Mutating a minibinder against a plastocyanin-like domain-containing protein

Target sequence: MYKGLLGAMIITAADRANPDDTPNDIDREFINLFMVFNENGEDEDEEGHLMHAINGTVFGNLPGLNMKKGDRVRWHFIGMGTEVDLHTPHWHGETVLHQGHRKDVVDLLPGTMTSADMTITNPGIWLYHCHVTDHITAGMIATYQVDE

Starting binder: GDDDYIVEIMEKRVRAPDIGDVRKEIKKLAKFYSDVEIFMTKETDDTLVLLFEFKRSYADADADDVDAFFELLRELAEEQ

Backbone model:
């Protein structure tokens, strides 16, 4: 029986790493899994058993996305699942540098990982969500908080 | 229904002298671990990112087996 255990290994060149092996060019680093979970398999009501989740949470309940103005933040996205796990992480309030381009949405397919760098400039509480319309209304939405 | 679902994502940060050599060595080692899939990486001059999906026998094993696998990879990476 598969338990859905995932791993991410971030390997940084020795001359670019802090003593704790984190990258020395950023202040915060987040790993977010975008995935739809079917908790009860195929025998149950589809609406009540599909979790359109970011890191296993739905409808704005993802904690821990806290940062402050001036932080250099690296976001890592994991896409896993089936054909419905076509996702497009999107931020209100900031843009990111992704693969050499400035964007406010990134593409994420199942079985892939991608990363984006954000320089934090705008204090506030901002929406952060998949931009696939059905996934937004189904709860694949969170907030991030920027302190002064 | 429940508005939350907690998922476990195991994370490991590792340093390596040579990013390119690490990727090659990890791919070699992975051939001996058929219940672990290593997905597409993102590689720059300074960073290599690997995603792992632990399939049935690792998913049925306890967390100690996954931790041991990650520790083996960490040691391999630091040797490159």
């Amino acid at each position: 029986m598969y338990k859905g255990l995932l791993g991410a290994m971030i390997i940084t060149a020795a001359d670019r790493a802090n003593p704790d092996d984190t990258p020395n060019d950023i202040d915060r680093e987040f790993i977010n899994l975008f995935m739809v979970f079917n908790e009860n398999g195929e025998d149950e009501d589809e609406e009540g058993h599909l979790m359109h989740a970011i890191n296993g949470t739905v409808f704005g309940n993802l904690p821990g996305l806290n940062m402050k103005k001036g932080d250099r933040v690296r976001w890592h996205f994991i896409g896993m699942g089936t054909e419905v796990d076509l996702h497009t992480p999107h931020w209100h309030g900031e843009t990111v540098l992704h693969q050499g381009h400035r964007k406010d949405v990134v593409d994420l397919l199942p079985g892939t990982m991608t990363s984006a760098d954000m320089t934090i400039t705008n204090p506030g509480i901002w929406l952060y969500h998949c931009h696939v319309t059905d996934h937004i209304t189904a709860g694949m939405i969170a907030t991030y908080q920027v302190d002064e | 229904g429940d508005d939350d679902y907690i998922v476990e994502i195991m994370e490991k940060r590792v340093r390596a002298p040579d990013i390119g050599d690490v990727r090659k060595e990890i791919k070699k080692l992975a051939k001996f671990y058929s219940d672990v899939e290593i997905f597409m990486t993102k590689e720059t001059d300074d960073t290599l990112v690997l995603l792992f999906e632990f399939k049935r026998s690792y998913a049925d094993a306890d967390a100690d087996d996954v931790d041991a696998f990650f520790e083996l990879l960490r040691e391999l990476a630091e040797e490159q």

All structures and binding effects described here are computed, not measured.

Binder Arg15, in the first strand, touches target Ala17, hydrogen-bonds to the Asn18 backbone and forms a salt bridge with Asp21. Is binding predicted to be better or worse after R15V?

Result: Worse. Valine reaches target Ala14 and Asp21 but makes neither polar bond, which probably explains the loss. The starting design remains the baseline, which changes only when a variant beats it.

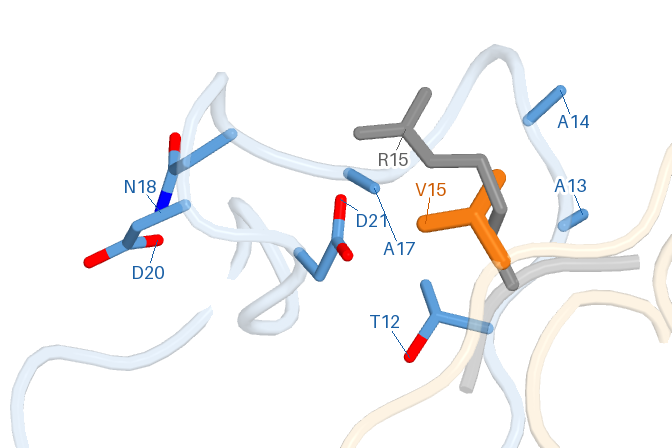
R15V near target Ala17, Asn18 and Asp21, with the old side chain gray, the new one orange and target residues blue. Only one of the repeated predictions is pictured each time, with dashes for its possible hydrogen bonds; the text goes by what most predictions agree on, which may be fewer bonds.

Binder Val14 lies against target Met9 and Ile11, with backbone hydrogen bonds to Ile10 and Thr12. Would V14F be expected to disrupt binding?

Result: No, binding looks undisturbed. Phenylalanine gives up target Met9 but keeps Ile11 and both backbone bonds, so this hydrophobic spot seems to accept a ring without rewarding it.

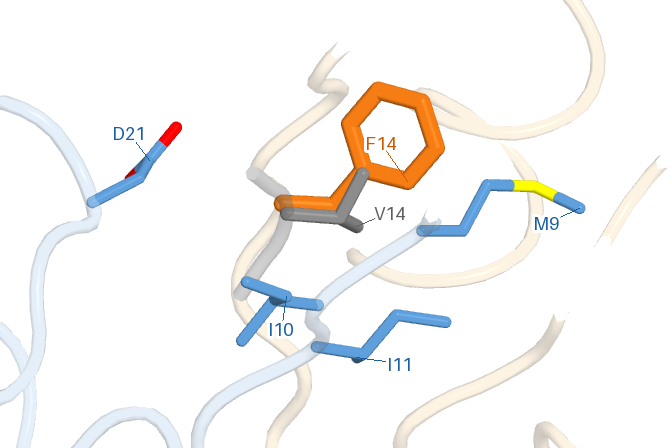
V14F beside target Met9, Ile10 and Ile11.

Binder Arg15 pairs with target Asp21, binder Ala16 makes backbone bonds to target Thr12 and Ala14, and binder Leu48 holds target Ile11. What is the predicted consequence of R15L, A16I and L48I?

Result: Decline, and a steep one. No reliable bound structure emerges to show why. Losing the positive charge and crowding position 16 are both plausible causes.

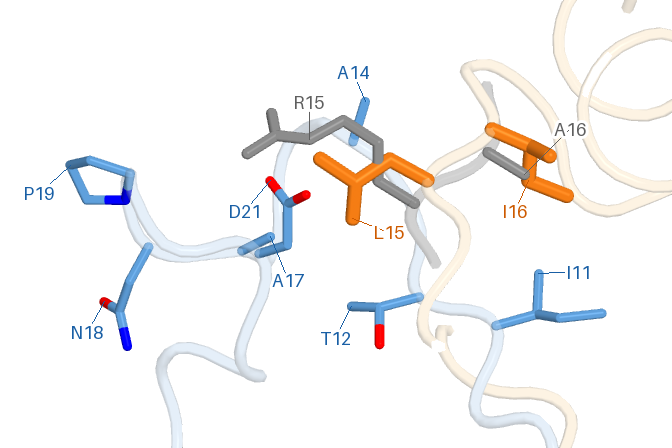
R15L and A16I near target Thr12, Ala14 and Asp21.

Binder Lys12 and Val14 both touch target Met9, while binder Ala59, in the second helix, has no lasting contact. Is the computed effect of K12Y, V14W and A59Y on affinity positive, negative or null?

Result: Null. Tyr12 and Trp14 preserve their predecessors' contacts, and Tyr59 stays off the target. The backbone pairing along this strand apparently accommodates large side chains at 12 and 14.

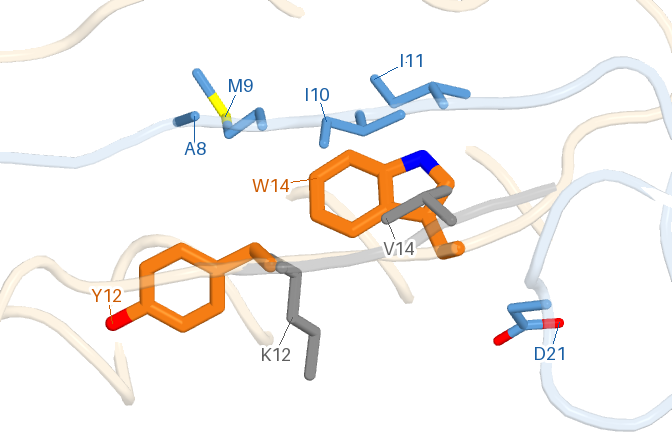
V14W and K12Y near target Met9, Ile10 and Ile11.

Binder Val49, in the third strand, meets target Ile10 and Met113. Does V49S favour or disfavour predicted binding?

Result: It does neither. Serine loses target Ile10 and retains Met113, suggesting that valine's hydrophobic contact here contributes little.

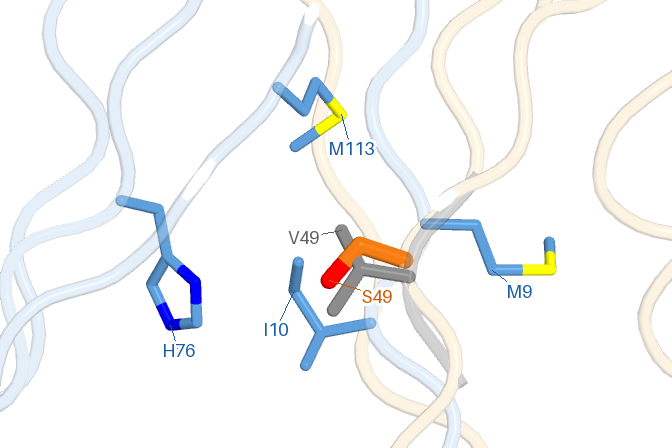
V49S near target Ile10, His76 and Met113.

Binder Asp4 touches target Asn61, binder Ile9 touches target Leu33, and binder Phe54 covers target Leu5 and Leu6. True or false: D4E, I9K and F54Q together weaken predicted binding.

Result: True. Glu4 has no stable partner, Lys9 turns to target Ile31 and bonds to its backbone, and Gln54 keeps only the backbone bond to target Leu5. Giving up hydrophobic contact with the leucines is a likely cost, though no single mutation can be blamed.

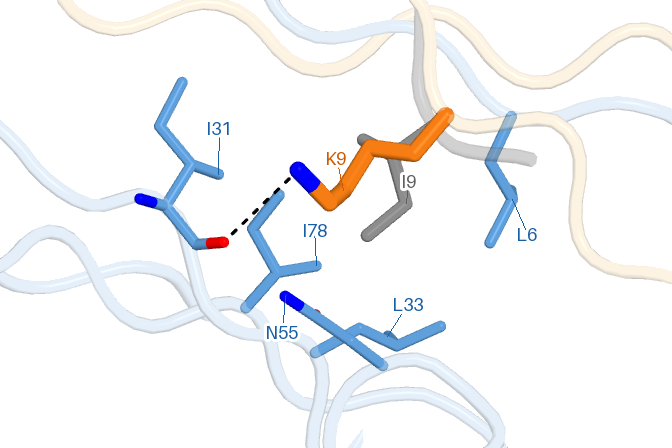
I9K near target Ile31 and Leu33.

Binder Lys42 grazes target Ser115, binder Leu48 rests on target Ile11, and binder Glu78 sits near the like-charged target Asp21. Should binding be better or worse after K42V, L48V and E78Q?

Result: Worse, according to the prediction. Val42 and Gln78 make no persistent contacts, and Val48 keeps its backbone bond but loses its side-chain contact with target Ile11. Binder Val14 also loses that residue, so poorer coverage of it may outweigh any relief from repulsion.

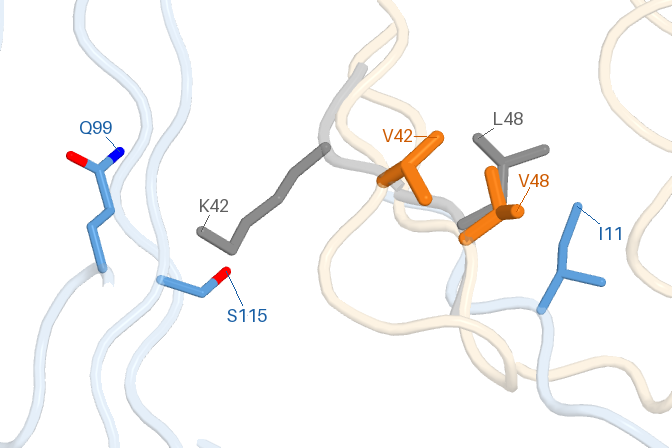
L48V and K42V with target Ile11 and Ser115.

Binder Arg15 bridges to target Asp21, binder Val49 touches target Ile10 and Met113, and binder Leu50 makes a backbone bond to target Met9. Would R15K, V49L and L50F disrupt modelled binding?

Result: No, they enhance it, and this variant becomes the baseline. Lys15 keeps the salt bridge, Leu49 trades target Ile10 for His76, and Phe50 adds contact with target Ile11. Fuller packing with the charge preserved may explain the gain, which belongs to the three together.

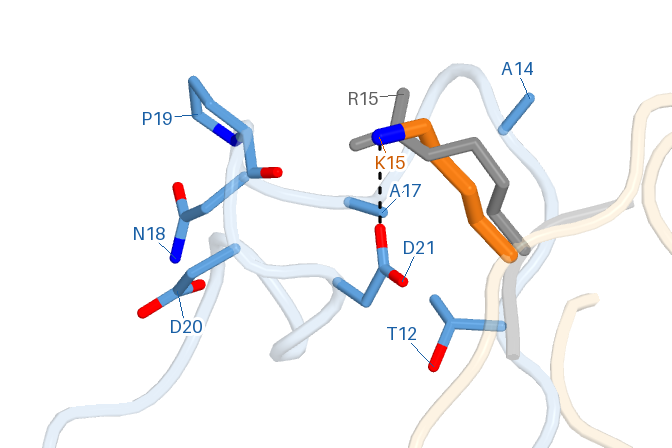
R15K near target Ala14, Ala17 and Asp21.

Binder Asp46, in a loop, forms a salt bridge with target Arg16 and a backbone bond with target Ala13. What verdict describes the predicted effect of D46Y?

Result: Decline. Tyrosine still lies against target Arg16 and keeps the backbone bond, so the missing charge pair is the likeliest reason.

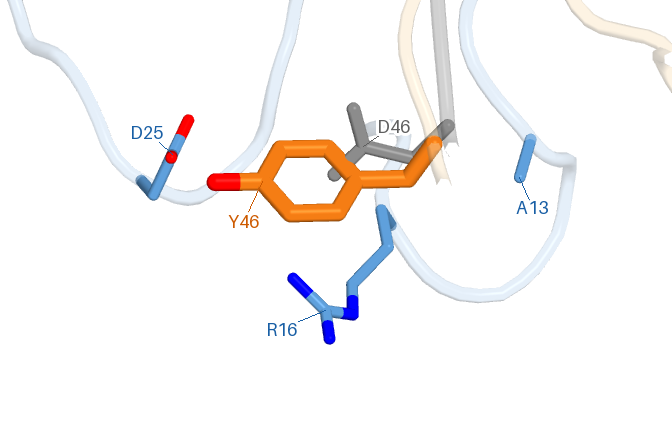
D46Y beside target Ala13 and Arg16.

Binder Lys42 now touches target Met113 and Thr114, binder Phe52 lies over target Gly7, and binder Arg56 skims target Lys3. Is the computed effect of K42F, F52W and R56V positive, negative or null?

Result: Strongly negative. Trp52 spreads across target Leu6 to Met9, but Phe42 disengages and Val56 only brushes target Gly4. Binder residues 6 and 7 lose contacts too, so the larger ring may unsettle the fit despite touching more.

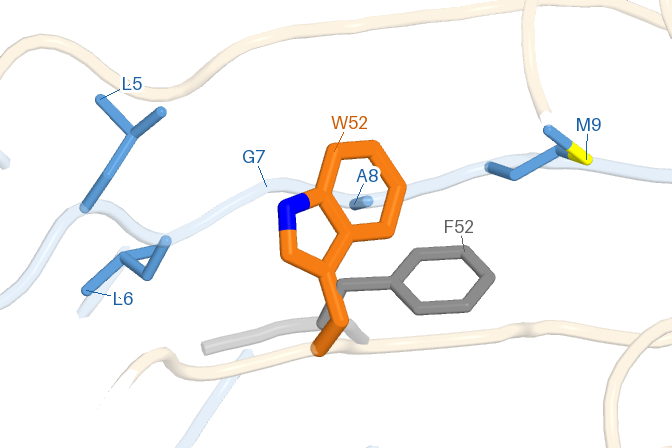
F52W over target Leu6, Gly7, Ala8 and Met9.

Binder Ile6 makes a backbone bond to target Gly4, binder Lys15 pairs with target Asp21, and binder Phe52 covers target Gly7. Do I6E, K15E and F52L favour or disfavour predicted binding?

Result: They strongly disfavour it. Glu6 loses the backbone bond, Leu52 keeps the old contacts, and Glu15 puts a negative charge beside target Asp21. Turning attraction into repulsion is the clearest suspect, although the other mutations may contribute.

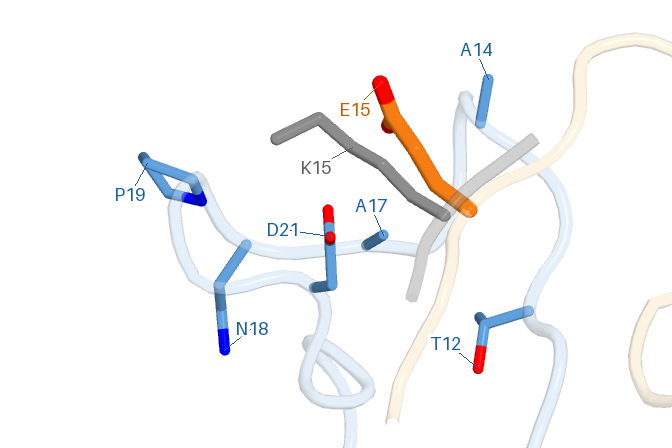
K15E near target Ala14 and Asp21.

Binder Phe70, in the third helix, rests against target Gly7 and Met9. True or false: F70P is predicted to make a weaker binder.

Result: True, much weaker. Proline holds neither target residue. It also lacks the amide hydrogen a helix needs, so a distorted helix may compound the loss of the ring.

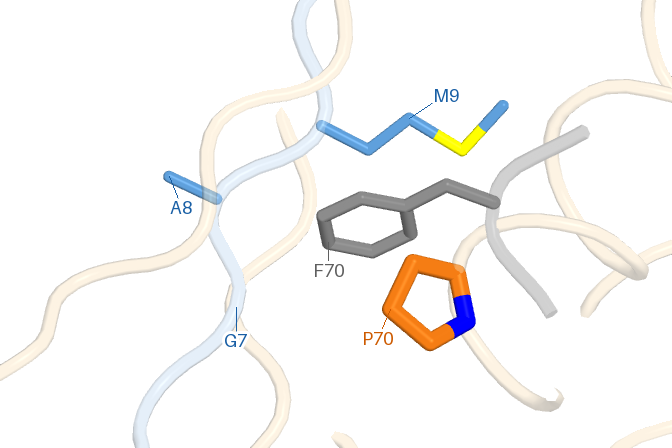
F70P near target Gly7, Ala8 and Met9.

Binder Val14 touches target Met9 and Ile11, binder Ala16 pairs with the backbone of target Thr12 and Ala14, and binder Ile19 meets target Ala13. Is binding expected to be better or worse after V14A, A16L and I19M?

Result: Far worse. Ala14 of the binder keeps only its backbone bonds, while Leu16 reaches target Ile11 and Met19 adds target Thr12. Lost packing at 14 or extra bulk at 16 could be responsible.

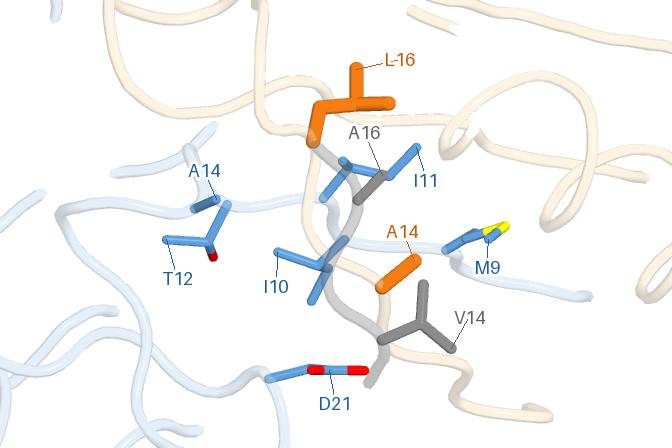
V14A and A16L near target Met9, Ile11 and Thr12.

Binder Ala16 ends the first strand and engages target Thr12 and Ala14 through its backbone. Would A16L alone disrupt predicted binding?

Result: Yes, severely, and the complex can no longer be modelled with confidence. This mutation could by itself account for the previous decline. Every variant enlarging position 16 fares badly, suggesting there is little room there.

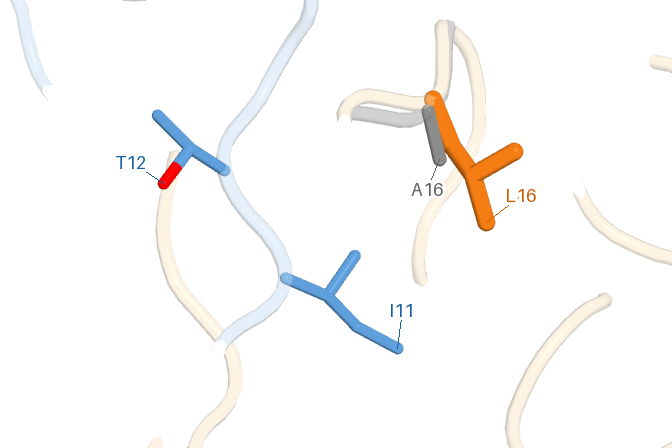
A16L beside target Ile11 and Thr12.

Binder Asp4 has no regular partner in the baseline, binder Glu11 touches target Ile31, and binder Phe52 covers target Gly7. What do D4W, E11Q and F52S do to predicted binding?

Result: Decline, by a large margin. Trp4 grazes target Met1 and Asn38, Gln11 keeps Ile31, and Ser52 exchanges packing on target Gly7 for another hydrogen bond. Removing the ring may leave a cavity, though position 52 is never changed alone.

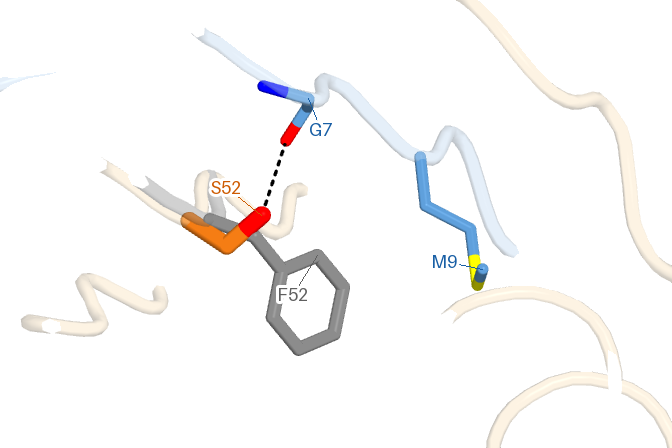
F52S near target Gly7 and Met9.

Binder Phe39, in the second strand, contacts target Met80. Is the computed effect of F39L on affinity positive, negative or null?

Result: Positive, and this variant becomes the baseline. Leucine only brushes target Leu6 and Met80, so its own contacts do not explain the gain. Binder Met40 picks up target Ile78 and binder Val7 picks up target Tyr2, so the smaller residue may let its surroundings settle, although other contacts are lost.

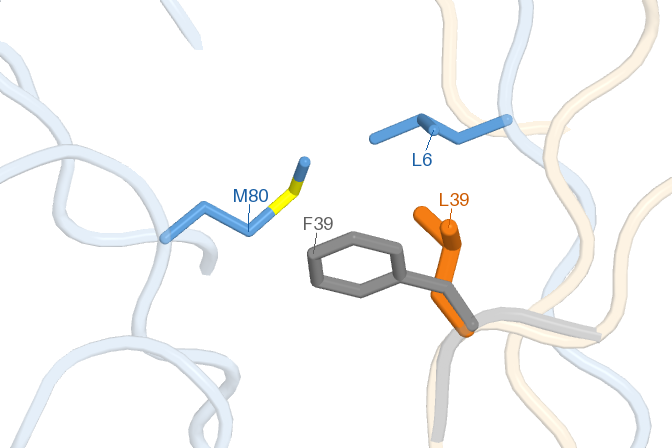
F39L near target Leu6 and Met80.

Binder Ile6, in the loop before the first strand, now makes only glancing contact with target Tyr2. Does I6S favour or disfavour modelled binding?

Result: It does neither. Serine touches target Tyr2 just as lightly, so this side chain seems to matter little.

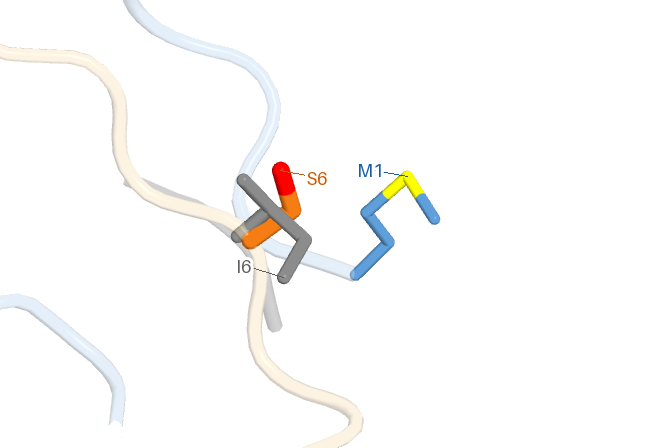
I6S near target Met1.

Binder Lys12 touches target Met9, binder Glu53 in the third strand touches target Leu6, and binder Ala59 has no consistent contact. True or false: K12L, E53P and A59T weaken predicted binding.

Result: True, and greatly. Leu12 retains the old contacts and Thr59 stays clear, but Pro53 nearly loses target Leu6. Proline suits strands poorly and here falls between two binder residues that bond to the target backbone, making it the probable cause.

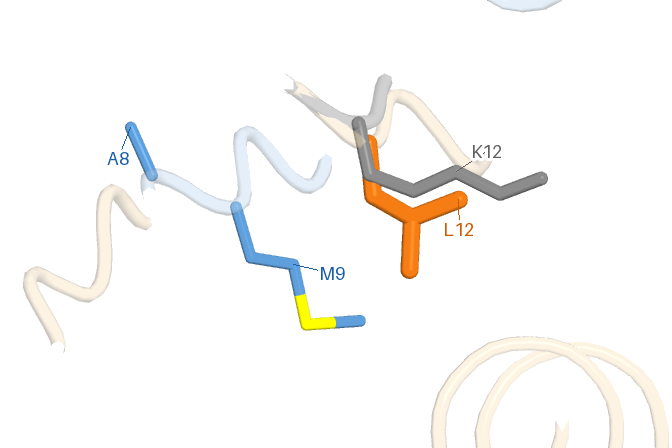
K12L beside target Ala8 and Met9.

Binder Val14 still sits against target Met9 and Ile11. Is binding predicted to be better or worse after V14R?

Result: Worse. Arginine keeps target Met9 and the backbone bonds but loses Ile11. Since phenylalanine is tolerated here, as is tryptophan in combination, charge on a hydrophobic patch is a likelier problem than size.

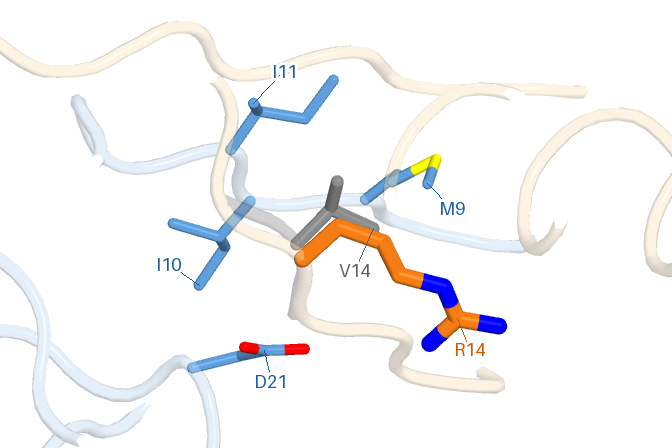
V14R near target Met9, Ile11 and Asp21.

The best design overall carries R15K, F39L, V49L and L50F, and is predicted to bind far better than the starting binder.

Final binder: GDDDYIVEIMEKRVKAPDIGDVRKEIKKLAKFYSDVEILMTKETDDTLLFLFEFKRSYADADADDVDAFFELLRELAEEQ

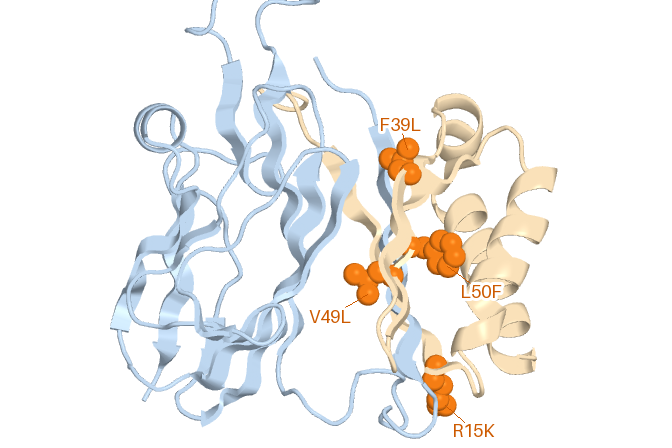
The whole final complex, with the target pale blue, the binder pale orange and side chains that differ from the start as orange spheres.

What, then, does this target want? The predictions favour a binder whose first and third strands both make backbone hydrogen bonds along the target segment from Leu5 to Ala14. Hydrophobic binder side chains cover that segment: Val14, Leu48 and Phe50 at target Ile11, Phe70 and Leu73 at target Met9, and Ile9 and Phe54 at target Leu6. Two charge pairs are favoured, a positive residue at binder position 15 for target Asp21 and a negative one at 46 for target Arg16. Alanine is preferred at 16 and leucine over phenylalanine at 39, while Phe52 is best kept, on evidence from combined mutations only.

The predictions argue against bulk at binder position 16, arginine at 14, loss of either charge pair, and proline in the third helix or, probably, the third strand. Positions 6 and 49 tolerate serine, and touching more of the target does not by itself raise predicted affinity.